Interviewer: The target is a SPOR domain-containing protein from Paenacidovorax monticola: MQAKRYYITVGVFADGANARKVDKQLRQAKLPTQVQTVGTNKGEYTRVRAGPFRKASEARAAARRIRAMGLEAVVFQQR

The starting antibody Fv, with each chain numbered sequentially, is: VH: EVQLVQSGAEVKKPGASVKVSCKASGFTSTNDYTHWVRQRPGQGLEWIGWINTSNGNTMFDPKFQGKARITVDASISTAYLELSRLRSDDTAVYYCSRGNLAYWGQGTLVTVSS VL: AVVMTQTPLSLPVTLGQPASISCKSSQSLQFNKRYNLLNWFQQRPGQSPKRLIYLASKRASGVPDRFSGSGSGTDFTLKISRVEAEDLGVYYCWQDMFTEYTFGQGTKLEIK

Designer: All structures and outcomes here are computed by a structural model, and none is verified by measurement.

Interviewer: The first variant pairs heavy Y103S with light D96N. Y103 contacts target T40 and N41, while D96 hydrogen-bonds to target Y45, R47 and R49 and forms a salt bridge with R47. Give me a call: keep, cut, or indifferent?

Designer: Cut; predicted binding worsens sharply, and the model cannot place the antibody reliably. Losing the ring or the charge could be responsible.

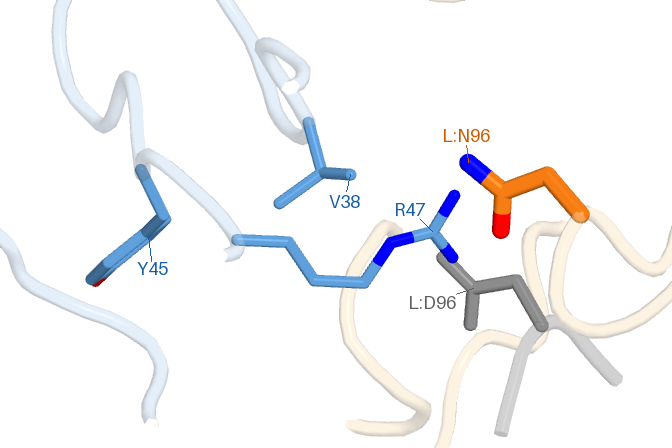
Light D96N near target V38, Y45 and R47, with the old side chain gray, the new one orange and the target's residues blue. The close-ups each come from a single predicted structure, whose polar contacts are dashed; some don't hold up in repeat predictions, and the text doesn't count them.

Interviewer: Heavy A102 rests on target G39, and light L37 grazes target V12, Y45 and R47. Does the variant with heavy A102G and light L37V bind less well than the running best?

Designer: Yes, less well in the prediction, with no trustworthy pose. Both substitutions trim nonpolar side chains, which may loosen the fit.

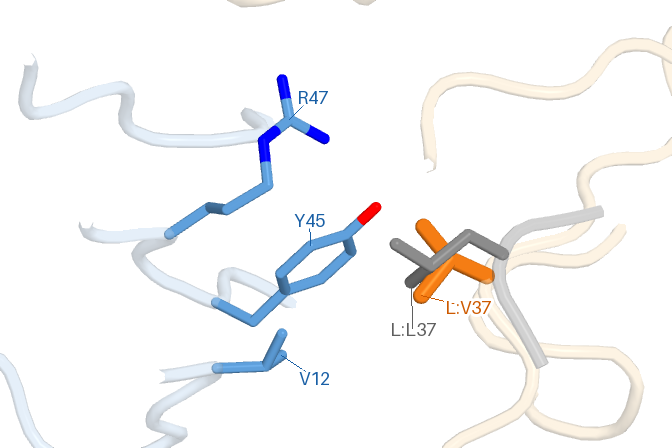
Light L37V near target V12, Y45 and R47.

Interviewer: Light M97, in CDR-L3, hydrogen-bonds to target R49 through its backbone. Is light M97Y a gain or a loss, in your view?

Designer: A predicted gain, making it the running best. The backbone bond stays, and light Y101 adds a hydrogen bond to target Q36. The ring may steady the loop, though its own contacts don't explain the improvement.

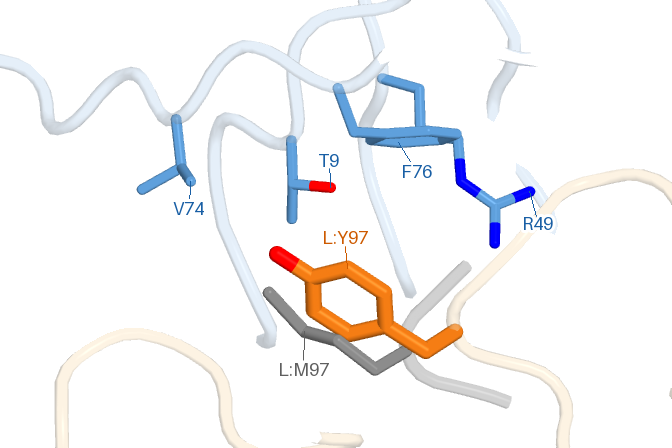
Light M97Y near target T9, R49, V74 and F76.

Interviewer: Heavy Y33 lies against target Q36, and heavy N100 against target V38. Are heavy Y33E and N100S bad news for binding?

Designer: No, good news: predicted binding rises, and both carry forward. E33 hydrogen-bonds to target Q34 and Q36 and forms a salt bridge with R49, while S100 fits against Q36 and V38. An acid plausibly suits this patch of amides and arginine, though the pair shares the credit.

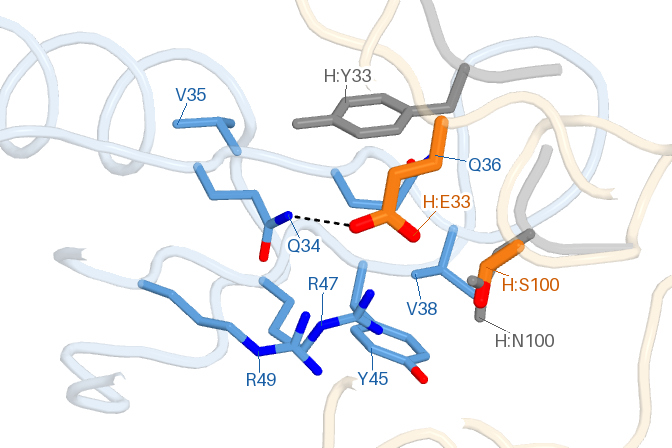
Heavy Y33E and N100S near target Q34, Q36, V38 and R49.

Interviewer: Light L55 touches target V12 and Y45. Light Y97 sits on target T9 and keeps its bond to R49. What is the impact of light L55S with Y97A?

Designer: Predicted binding strength drops steeply, and no dependable arrangement emerges. Shrinking both side chains probably removes too much packing surface.

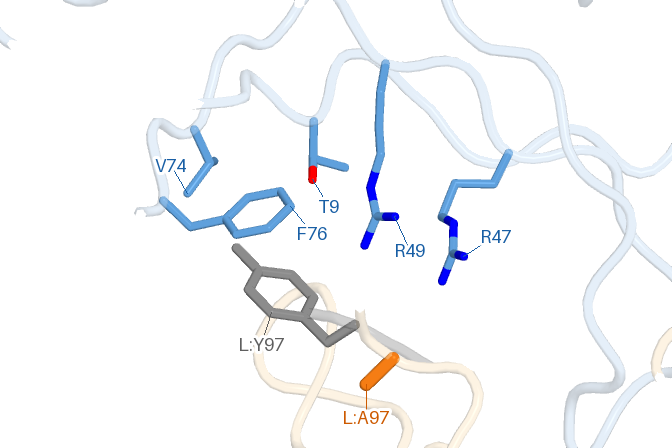
Light Y97A near target T9, R49, V74 and F76.

Interviewer: Next come heavy N52H, light S61R and light T99P. N52 skims target Q34, and S61 skims target E44. T99 meets target Y7, R49 and F76 and hydrogen-bonds to Q78. Keep, cut, or indifferent?

Designer: Indifferent; predicted binding is about flat, so the running best stands. H52 packs against target Q34 and bonds to the V35 backbone, while R61 finds no lasting partner. P99 retains only target Y7 and F76, having no hydroxyl to offer Q78. Gains and losses may cancel.

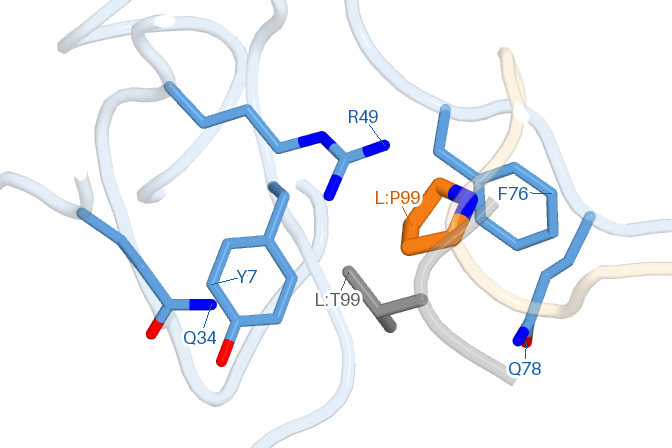
Light T99P near target Y7, R49, F76 and Q78.

Interviewer: Heavy N31 touches target V35, light A60 brushes target E44, and light D96 has its salt bridge to target R47. Do heavy N31S, light A60S and light D96Q weaken binding?

Designer: No, the variant is expected to bind about as well, and isn't adopted. The pose shifts: S31 disengages, S60 grazes target N41, and Q96 reaches target T37 and V38 while bonding to R47 through its backbone. Those contacts may compensate for the lost charge.

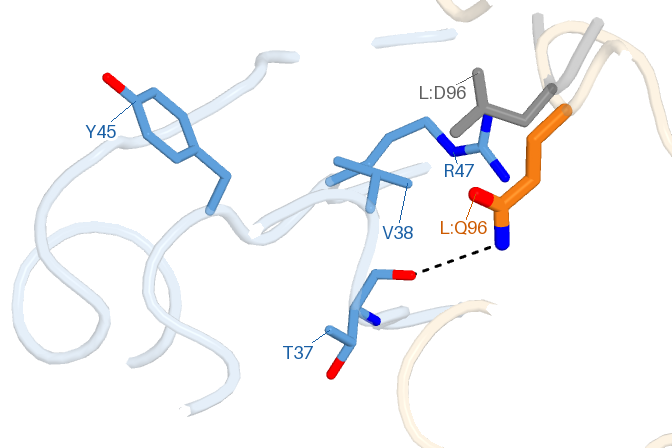
Light D96Q near target T37, V38, Y45 and R47.

Interviewer: Heavy N55 has no stable contact, while light Y54, in the framework, lies against target E44 and Y45. Would you call heavy N55I with light Y54R a gain or a loss?

Designer: A large predicted loss, with the pose left uncertain. Arginine might seem suited to target E44, but it may replace the ring's packing poorly. An exposed isoleucine could also hurt.

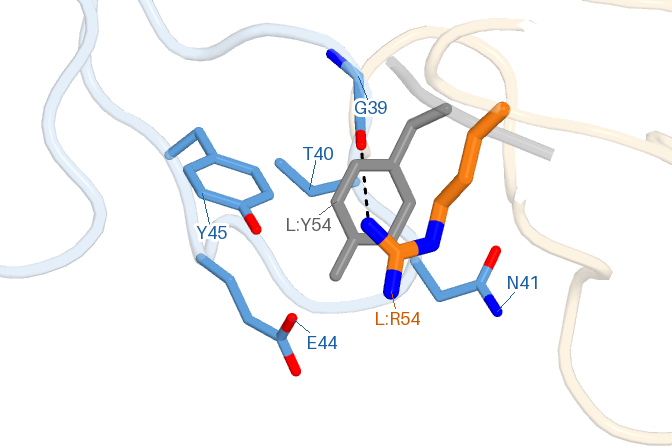
Light Y54R near target G39, N41, E44 and Y45.

Interviewer: Heavy N31 and light Y97 still touch target V35 and T9, respectively. Are heavy N31L and light Y97W bad news?

Designer: Yes, modelled binding suffers badly. L31 moves to target T37, W97 meets target V74 and F76, and heavy D32 and E33 lose hydrogen bonds to target Q36. Extra hydrophobic bulk may disturb that polar network.

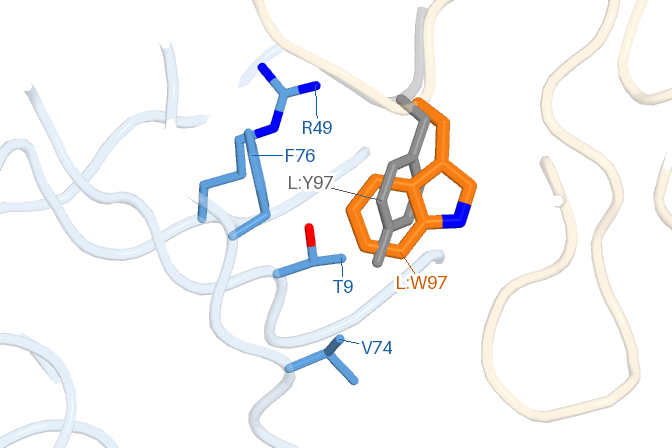
Light Y97W near target T9, R49, V74 and F76.

Interviewer: With heavy N31 on target V35 and light F98 on target F76, how do heavy N31D and light F98Y affect binding strength?

Designer: It increases in the prediction, and both join the running best. D31 makes only faint contact, and Y98 stays on target F76. Heavy D32 trades its bond to target Q36 for bonds to the V35 backbone, so the benefit may be indirect, through better alignment of CDR-H1 with that strand.

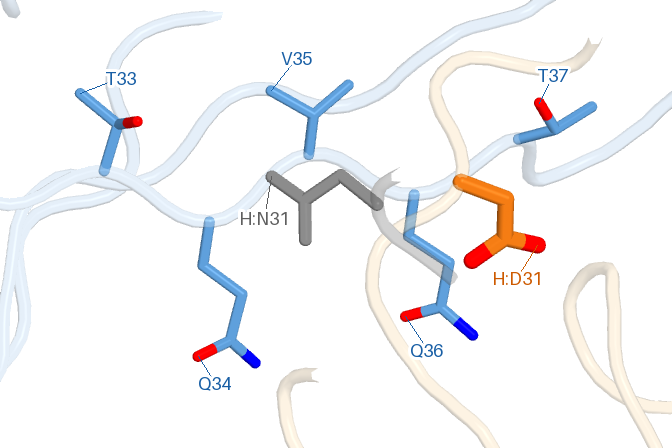
Heavy N31D near target V35, Q36 and T37.

Interviewer: Now heavy T30L, heavy D31P and light S61G. T30 touches target R20, D31 lightly meets target V35 through T37, and S61 has no regular partner. Your call: keep, cut, or indifferent?

Designer: Cut; computed binding is much worse. L30 and P31 hardly reach the target, G61 stays free, and heavy D32 loses its hydrogen bonds to target V35. Proline's restricted backbone may distort the loop, though it isn't tested alone.

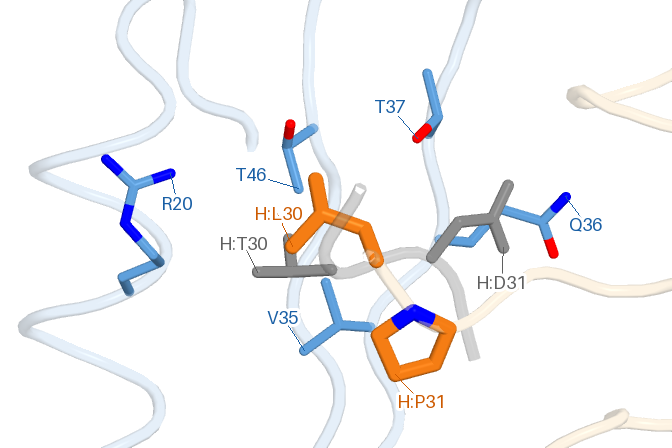
Heavy T30L and D31P near target R20, V35, Q36 and T37.

Interviewer: Heavy N55, in CDR-H2, now just brushes target T33. Does heavy N55S bind less well than the running best?

Designer: Yes, less well by prediction. S55 loses that touch, and heavy D32 lets go of target V35. So faint a contact explains little; asparagine may support the local loop shape.

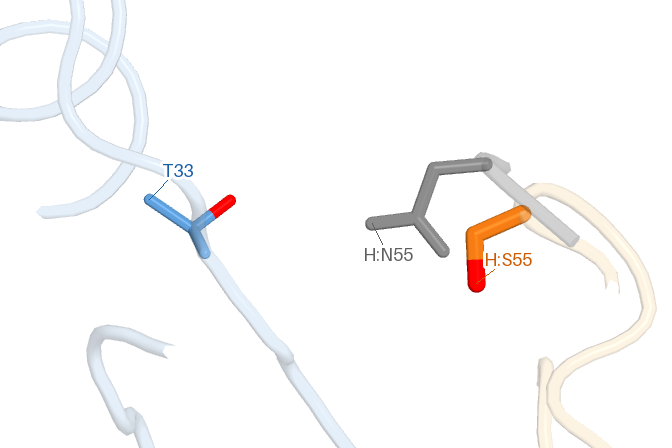
Heavy N55S near target T33.

Interviewer: Heavy W50 lies against target Q34, and light E100 both packs against and hydrogen-bonds to target Q78. Is heavy W50Q with light E100N a gain or a loss?

Designer: Seemingly a large loss in the model. Neither replacement holds the target, the pose shifts, and heavy D32 leaves target V35. Two anchors probably go at once.

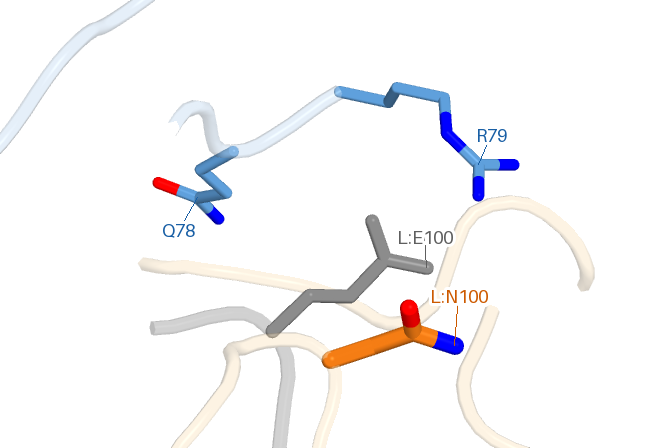
Light E100N near target Q78 and R79.

Interviewer: Light K58 leans on target Y45 and hydrogen-bonds to it. Light D96 bonds through its backbone to target R47 and R49. Are light K58N and D96A bad news?

Designer: Yes, predicted binding suffers greatly. N58 disengages, A96 keeps only the R47 bond, and heavy E33 loses target Q34. Asparagine is probably too short to reach Y45, and alanine may support CDR-L3 less well.

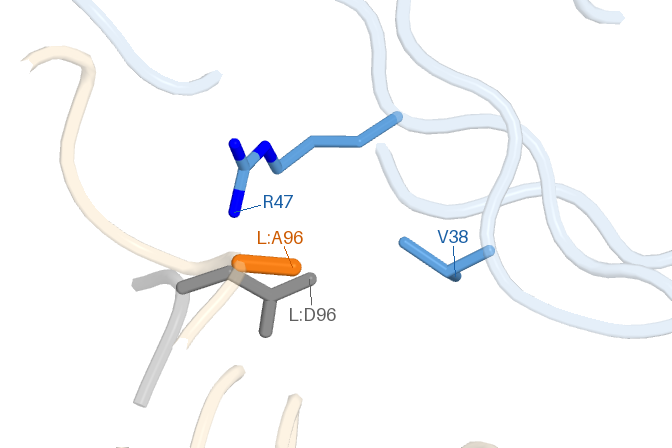
Light D96A near target V38 and R47.

Interviewer: Heavy S100 hydrogen-bonds to target Q36 and T37, and light Y98 rests on target F76. What is the impact of heavy S100G with light Y98F?

Designer: Predicted binding is essentially unaffected, so the running best stays. G100 makes only glancing contact, but heavy G99 picks up a backbone bond to target G39, perhaps compensating. F98 still meets target F76, suggesting that either ring can serve.

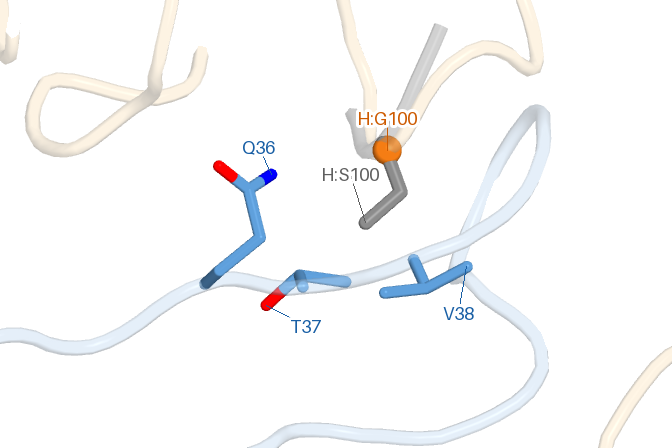
Heavy S100G near target Q36, T37 and V38.

Interviewer: Consider heavy G99F, light N32S and light Y54F. G99 grazes target T37, and N32 hydrogen-bonds to target E72. Y54 now touches target G39 and N41, bonding to the N41 backbone. Keep, cut, or indifferent?

Designer: Keep; predicted binding improves, and all three carry forward. F99 covers target T37 and N41, S32 preserves the E72 bond, and F54 meets target G39 and Y45. Heavy Y103 also bonds to target N41. Aromatic packing around this target loop plausibly helps, but no substitution is isolated.

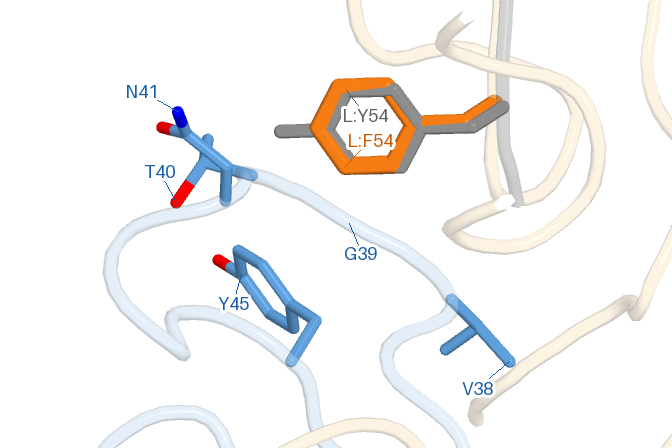
Light Y54F near target G39, N41 and Y45.

Interviewer: Heavy S100 now hydrogen-bonds to target Q36 and touches V38. Does heavy S100N, restoring the starting residue, bind less well?

Designer: Yes, it is expected to. N100 keeps target V38 but loses Q36, and the salt bridge from heavy E33 to target R49 disappears. Since glycine seemed tolerated too, this position probably prefers a small residue in this setting.

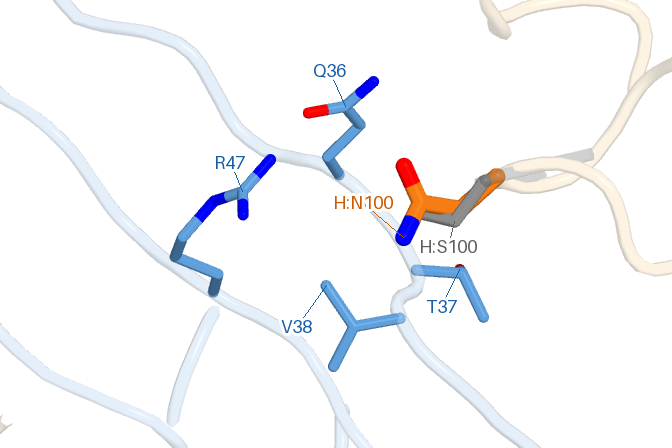
Heavy S100N near target Q36, T37 and V38.

Interviewer: Heavy D31 now lies against target Q36 and T37, bonding to the T37 backbone, while heavy N57 touches target P52. Are heavy D31V and N57F a gain or a loss?

Designer: A predicted loss. F57 adds contact with target Q34, but V31 only skims target V35, and heavy E33 loses its bonds to target Q36 and R49. Valine's side chain cannot hydrogen-bond, which may unsettle CDR-H1.

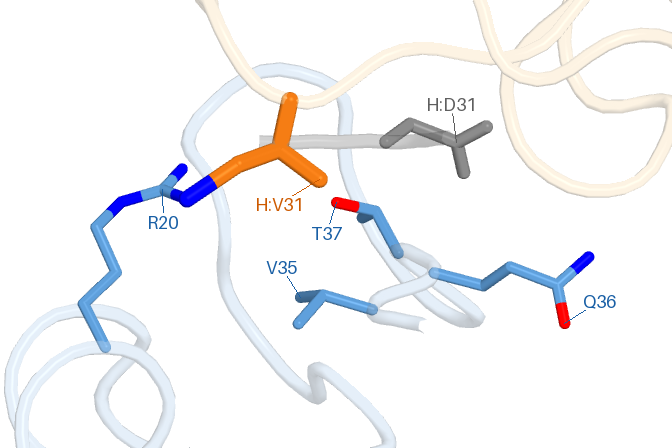
Heavy D31V near target V35, Q36 and T37.

Interviewer: Which design comes out best overall?

Designer: The one carrying heavy N31D, Y33E, G99F and N100S with light N32S, Y54F, M97Y and F98Y. Its interface is confidently modelled, and it is predicted to bind far better than the start.

Its sequence is: VH: EVQLVQSGAEVKKPGASVKVSCKASGFTSTDDETHWVRQRPGQGLEWIGWINTSNGNTMFDPKFQGKARITVDASISTAYLELSRLRSDDTAVYYCSRFSLAYWGQGTLVTVSS VL: AVVMTQTPLSLPVTLGQPASISCKSSQSLQFSKRYNLLNWFQQRPGQSPKRLIFLASKRASGVPDRFSGSGSGTDFTLKISRVEAEDLGVYYCWQDYYTEYTFGQGTKLEIK

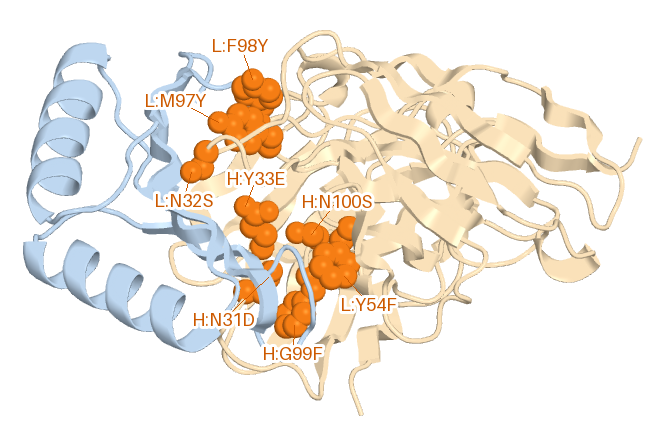
The whole final complex, with the target pale blue, the binder pale orange and side chains that differ from the start as orange spheres.

Interviewer: What does this target want from a binder?

Designer: The predictions favor acidic residues at heavy 31 to 33, hydrogen-bonding along target Q34 to T37 and pairing with R49, with a small residue at heavy 100 and tryptophan at heavy 50. Around target T37 to Y45, they favor rings at heavy 99, heavy 103 and light 54, alongside light L55 and K58.

In CDR-L3, they favor a polar residue at light 96 and tyrosine at 97, whose backbones engage target R47 and R49, a ring at 98 against target F76, and glutamate at 100 for target K4 and Q78.

They lean against hydrophobic residues or proline at heavy 31, arginine at light 54, alanine or tryptophan at light 97, and shrinking the packing residues, though those warnings come from combined substitutions. Tested alone, heavy N55S and S100N each lower predicted binding.